# Interface changes in a minibinder designed against ribonuclease H

Target, ribonuclease H from the Rhizobium/Agrobacterium group: MNDNLHIYVDGSFSSDTQTGGWAFVVYHNEIQIASASGRLHARSNGHTEILALLRALEWIAISKTGEDIVVWSDSHYVVDGCNRLLKIWRNNGWKRVVANPRERKRAIPDLEEWQAVDRTLADLTSTIIRWCKGHSGSTGNEEADKLASVRLLDSGT

Starting minibinder, 84 residues: SLKEQRKRSNKLAKEWLKENPSFKFIKETILKYDDDRLIAFILFDESDKQIYYLLIDEDGEIYLIDEELLAEYIAFGYRFVPVN

Predicted structure:
Amino acid sequence: MNDNLHIYVDGSFSSDTQTGGWAFVVYHNEIQIASASGRLHARSNGHTEILALLRALEWIAISKTGEDIVVWSDSHYVVDGCNRLLKIWRNNGWKRVVANPRERKRAIPDLEEWQAVDRTLADLTSTIIRWCKGHSGSTGNEEADKLASVRLLDSGT
Amino acid sequence: SLKEQRKRSNKLAKEWLKENPSFKFIKETILKYDDDRLIAFILFDESDKQIYYLLIDEDGEIYLIDEELLAEYIAFGYRFVPVN
């Protein structure tokens, strides 16, 4: 249990251009062993954050390391969604659950991405999702942030 | 009527619990705001050791919520109604 992989995910978003970046960085024994990043047209910052998580989970599924894995995100949206709301949404038929009746017809934000996360997590038995404070000097979080942010500079569109 | 709603909701809750066996029934209560009356079944889920509320409205729609969502219902104006 001392041989955890640590994966840091982060997104970056420019509302001016609707451009997003996503990234993840994988550490084993404090050594970076993998990373990935990409660019997309994004709906919101939350969209980029979920996508970064999804890409990391897909990497875990392919890697088949056998090790326990901690995925770190500085996004309360991502962490709360993974650890609490997925169960709520799944058990309610993927409909929005809100107190205000006027909001009940609105779809769950980023529904398709959340469903993909749910499906991917279902096959991952040794992966946990945890929150980390952003911009706190954590090398992994800062590196993921840099990789995601660089993607916003690639086109300037 | 309340009696009819409770009877229908108890039937729906029992069916739901059969399909979701990790959940254990604790207590029935009522959560109400304005014209919206929800029969609430307080549940303990053995799989994660957490409390949940199975809410069933007058139309028979079922909503599972956790304690954080319940706080949002209370903040919106829902209140528990004593069961006699």

The site on the target has a helical part (R84, K87, I88, N91 and N92) and a loop that includes K95, V97 to P101, R104 and K105. Both mix positively charged side chains with small hydrophobic patches. The starting binder meets them with residues from its strands, loops and second helix, many of them acidic or aromatic. Below, residues numbered 80 or higher belong to the target, and all others to the binder.

All structures and binding outcomes here are computational estimates, and none has been measured. Each variant is made from the best design so far and compared with it.

## Contacts with the target's basic side chains and loop

Variant 1 combines D36E in strand 2 with Y73F in helix 2, and ranks about the same as the starting design. The longer glutamate keeps the salt bridge to target R104. Without its hydroxyl, residue 73 gives up a hydrogen bond to the backbone of target V98, but the ring still lies against V98 and A99 and now reaches V97. These conservative mutations appear tolerated, though neither is carried forward.

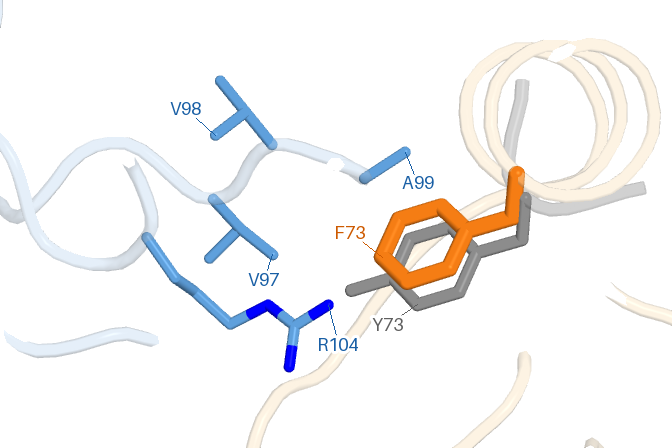
Y73F beside target V97, V98, A99 and R104, with the old side chain in gray, the new one in orange and target residues in blue. Dashes in these pictures mark polar contacts in a single prediction; a bond that most other predictions lack is treated as absent in the text.

With Y52K in strand 3 and D66V in the loop before helix 2, the modelled interaction of variant 2 gets far weaker. Y52 originally rests on target K87 and I88, while D66 contacts I88 and forms a salt bridge with R84. Neither replacement holds a lasting contact, the binder shifts, and its salt bridges to target K87 and K95 disappear. Adding a positive charge and removing a negative one probably suits this basic surface poorly.

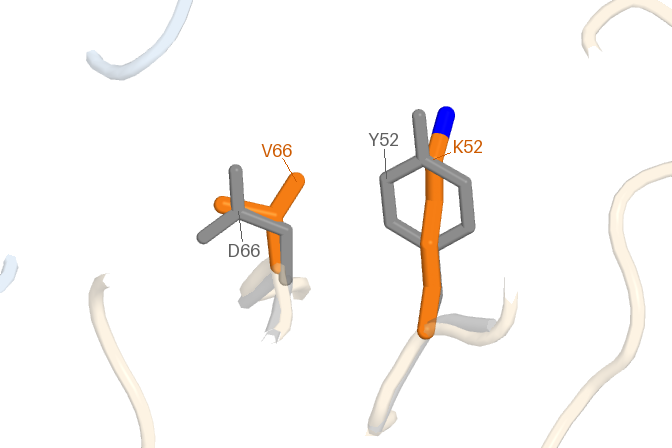
D66V and Y52K, with the old binder superimposed on the new pose and no target residue near enough to draw.

Variant 3, carrying D45V in strand 2 and D66E, ranks far worse. Valine cannot reproduce the salt bridge between D45 and target K87, and binder D36 also loses its pairing with target R104. E66 preserves the contacts with target R84 and I88, which casts more suspicion on D45V, although a cost from the longer acid cannot be excluded.

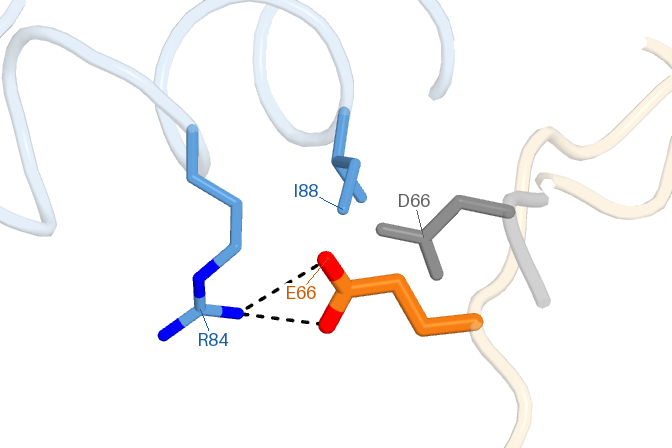
D66E next to target R84 and I88.

Variant 4 introduces Y63N in strand 4 and E68I in helix 2, a combination expected to enhance affinity. Residue 63 exchanges a contact with target K95 for one with V97. E68 forms a salt bridge with target R84 but also sits near the negatively charged D80, whereas isoleucine stays against R84 without a charge. Relief of that repulsion may outweigh the lost salt bridge, though the effects of the mutations cannot be separated. This variant becomes the best design so far, and both mutations are carried forward.

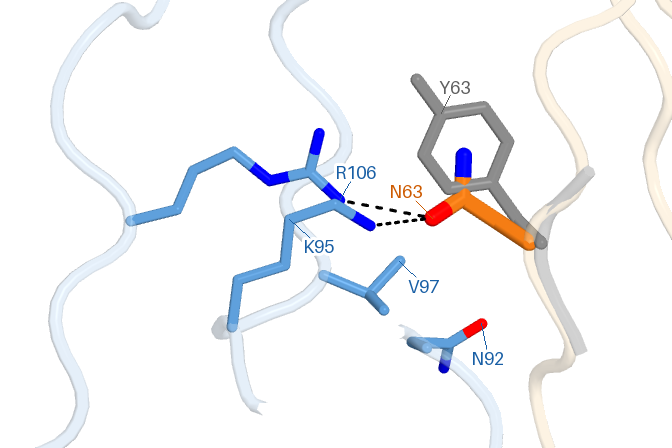
Y63N among target N92, K95, V97 and R106.

## The aromatic face of helix 2 and the acidic strand residues

In variant 5, Y73F and F76S, both in helix 2, are together predicted to be harmful. F73 loses the hydrogen bond to target V98 and trades contact with V97 for R104. F76 covers target A99, N100 and P101, whereas serine only grazes A99. Altering both rings at once may loosen the hold on this loop.

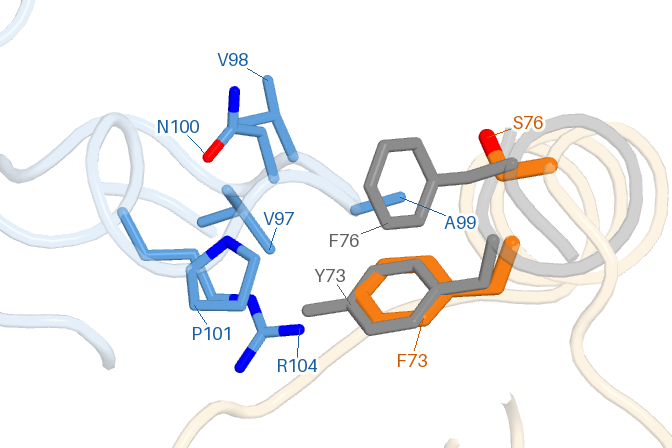
Y73F and F76S along target V97 to P101 and R104.

Variant 6 pairs D45I with E61W in strand 4 and is less likely to bind, by the model. Isoleucine removes the salt bridge to target K87, and binder Y78 loses contact with target A99. In this background residue 61 has no persistent partner as either glutamate or tryptophan. The missing charge at position 45 is the simplest explanation, consistent with variant 3.

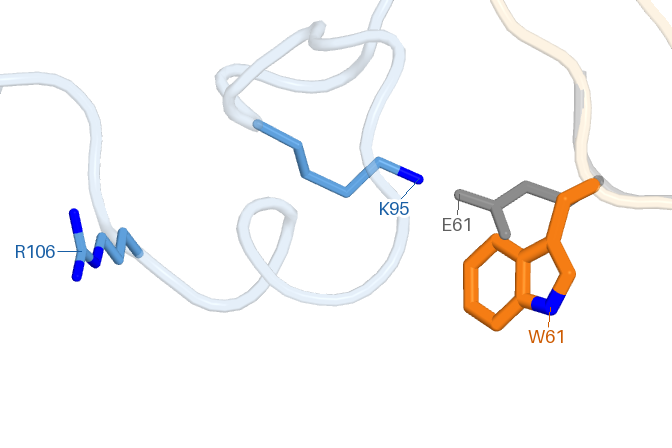
E61W near target K95 and R106.

W16T in helix 1 and E61Y make up variant 7, which ranks far worse. W16 only brushes target N91, and threonine makes no stable contact. Y61 gains a contact with target K105, and binder N63 gains a hydrogen bond to target N92, so the contacts do not explain the decline. The tryptophan may support the binder's own fold, a role poorly served by a small, β-branched residue in a helix.

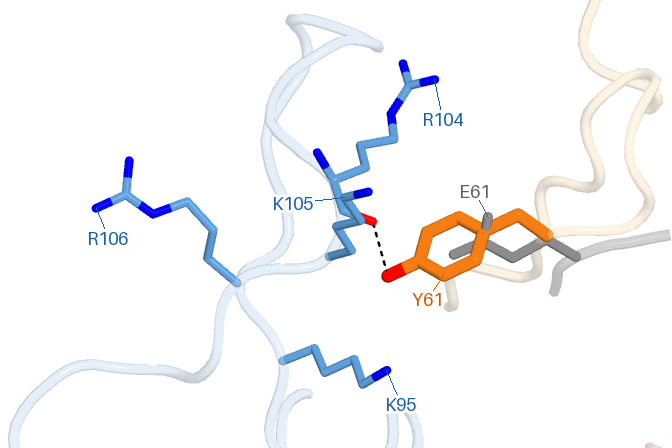
E61Y with target K95, R104, K105 and R106.

The mutations of variant 8, D45E and F76L, are expected to reduce affinity. E45 retains the salt bridge to target K87, while L76 reaches target A99 and N100 but no longer P101. Binder Y73 also lets go of target V98, and Y78 of A99. The looser fit along the loop could arise from the smaller leucine or from a changed geometry around the longer acid.

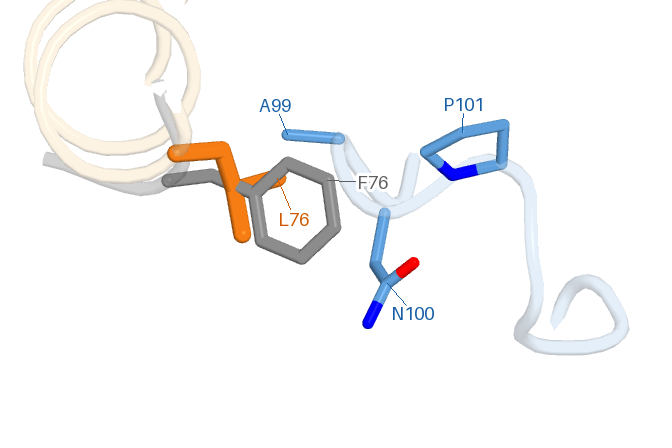
F76L against target A99, N100 and P101.

## Strand 4 and the helical part of the site

Variant 9 carries L64F in strand 4 along with D66F, and the modelled interaction gets much weaker. F64 keeps the leucine's contact with target N91 and its backbone hydrogen bond to N92, and extends to K87 and I88. F66 lies against target R84 and I88 but cannot form the aspartate's salt bridge. Binder I68 and L69 lose their contacts with R84 and I88, respectively, suggesting that a ring at position 66 displaces its neighbours.

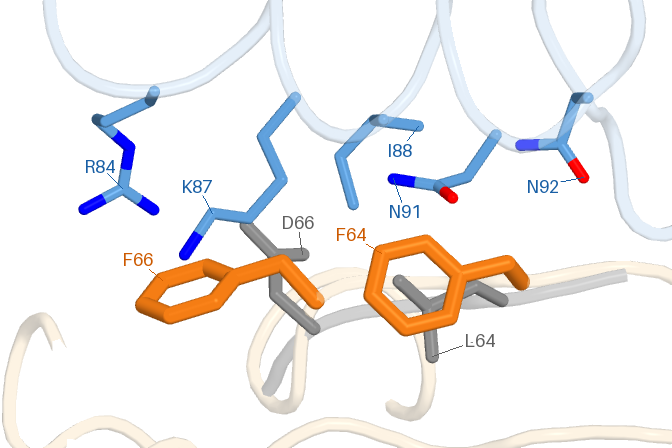
L64F and D66F facing target R84, K87, I88, N91 and N92.

Variant 10 combines L64F with Y73F and ranks better. F64 again spreads from target N91 onto K87 and I88, this time with D66 in place. F73 gives up the hydrogen bond to target V98 but keeps its packing on V97 to A99 and adds R104. Nearby, binder I62 gains a backbone hydrogen bond to target K105, while S47 loses a hydrogen bond to K87.

Flat, nonpolar rings plausibly suit the hydrophobic residues and the long aliphatic stems of lysine and arginine here, though neither mutation is tested alone. The contrast with variant 9 points to D66F as the likely liability there. Variant 10 becomes the best design so far, adding F64 and F73 to N63 and I68.

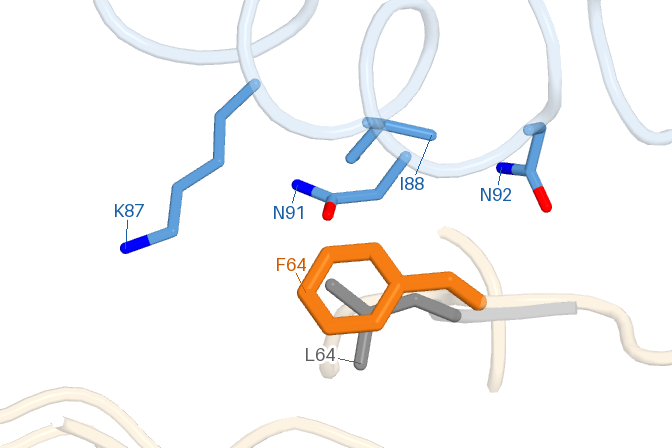
L64F beside target K87, I88, N91 and N92.

In variant 11, the reversion F64L together with F76K is predicted to be harmful. L64 withdraws from target K87 and I88 while keeping N91 and N92. K76 retains target A99 but loses N100 and P101, and it brings a positive charge toward an already basic loop. Reduced packing on both parts of the site may account for the result.

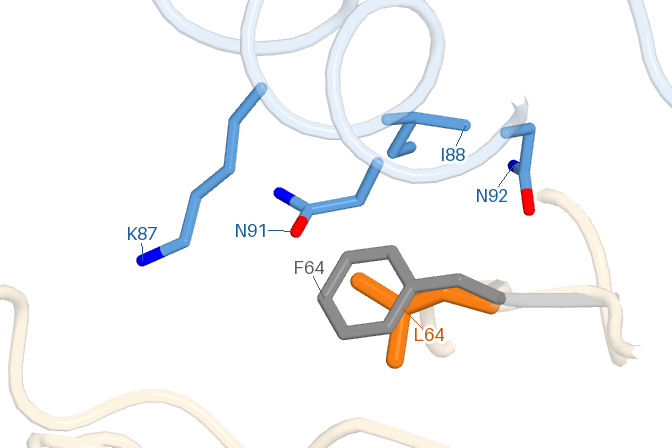
F64L with target K87, I88, N91 and N92.

## Packing around target P101 and I88

Variant 12, with D36E and F76K, leaves predicted affinity essentially unchanged. E36 maintains the salt bridge to target R104 but loses the aspartate's contact with P101, and K76 again reaches only A99. Lysine at position 76 is therefore tolerated in this combination, so its charge alone is unlikely to explain variant 11. Neither mutation is retained.

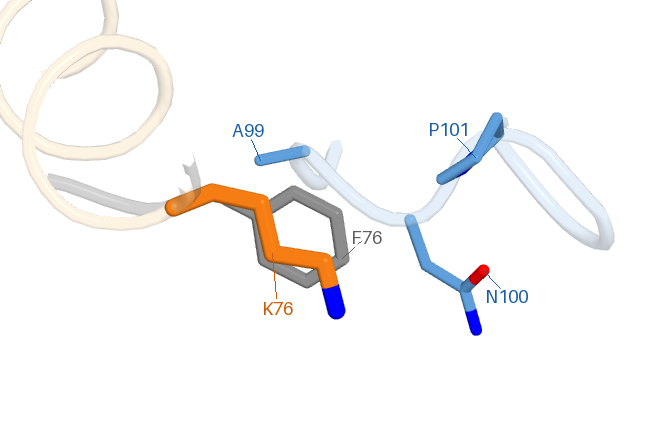
F76K next to target A99, N100 and P101.

K49G in strand 3 and F76A, the mutations of variant 13, are predicted to be harmless but bring no gain. Residue 49 has no steady partner on the target before or after. Alanine at position 76 gives up target N100 and P101 and scarcely meets A99. The ring thus appears dispensable when F64 and F73 are both present. Variant 10 remains the best design so far.

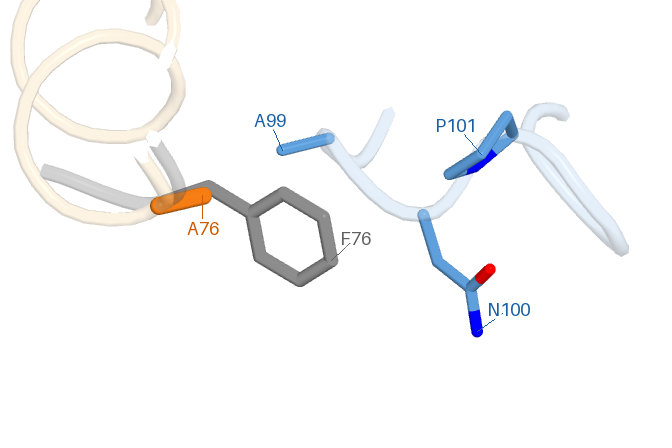
F76A opposite target A99, N100 and P101.

Variant 14 joins F23N in strand 1 to F64L and ranks about level with the best design so far, which stays in place. Asparagine removes a marginal contact with target K87, and leucine again gives up K87 and I88 while preserving the backbone hydrogen bond to N92. This cautions against crediting F64 alone for variant 10. Read with variants 11 to 13, it suggests that the binder can spare the ring at either 64 or 76 more easily than both.

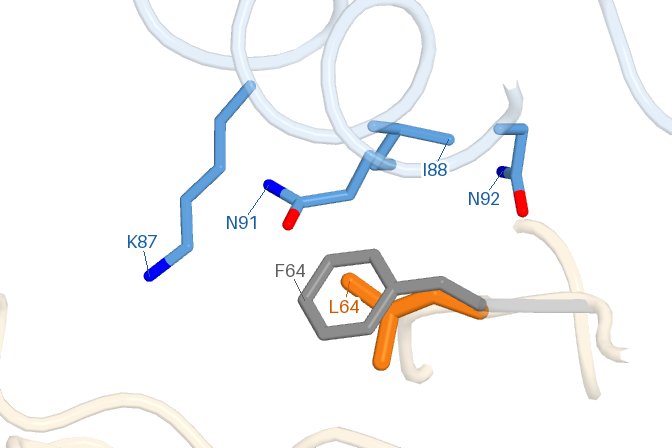
F64L alongside target K87, I88, N91 and N92.

Variant 15, carrying W16S with L69W in helix 2, is far less likely to bind, by the model. Serine loses the faint contact with target N91. W69 keeps the leucine's contact with target I88 and adds V97, while binder D66 stops packing against R84. These modest changes do not explain so large a decline. Crowding by the new tryptophan is possible, as is a destabilized binder fold, since variant 7 also removes W16.

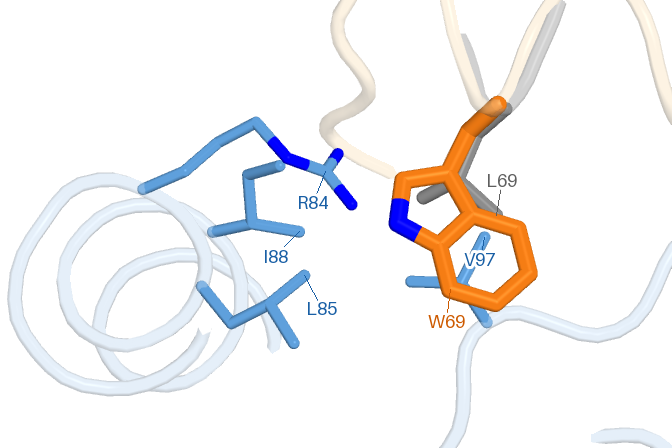
L69W among target R84, L85, I88 and V97.

## The interface as a whole

The best design overall is variant 10, which carries Y63N, L64F, E68I and Y73F. It ranks far better than the starting design, and its interface is predicted with confidence.

Final sequence: SLKEQRKRSNKLAKEWLKENPSFKFIKETILKYDDDRLIAFILFDESDKQIYYLLIDEDGEINFIDEILLAEFIAFGYRFVPVN

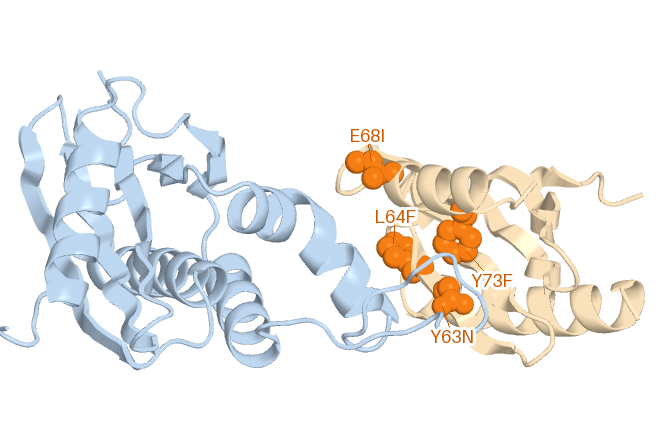
The final complex, with the target in pale blue, the binder in pale orange and the side chains that differ from the start as orange spheres.

The predictions favor a binder that answers the target's basic side chains with acids: D45 and D48 at target K87, D66 at R84, and aspartate or glutamate at position 36 for R104. E61 also pairs with target K105 in the final model, though its contacts vary. Aspartate is the safest choice at 45 and 66, since every variant altering either ranks worse, even with glutamate, albeit always alongside another mutation. At position 68, close to target D80, the favored design has an uncharged isoleucine.

Among these charges, the predictions favor nonpolar packing. Y52, F64 and L69 cover the helical patch around target K87 and I88, while F73 lies along V97 to A99 and needs no hydroxyl. Strand 4 adds backbone hydrogen bonds to target N92 and K105, and the polar side chains of N63 and Y78 hydrogen-bond to the loop. Position 76 accepts small or charged residues in the variants that keep both F64 and F73.

The changes to avoid, by the model, are removing the acids at 45 and 66, putting a positive charge at 52, and giving up the rings at 64 and 76 together. W16 is also best retained: it hardly meets the target, yet both variants that replace it rank far worse.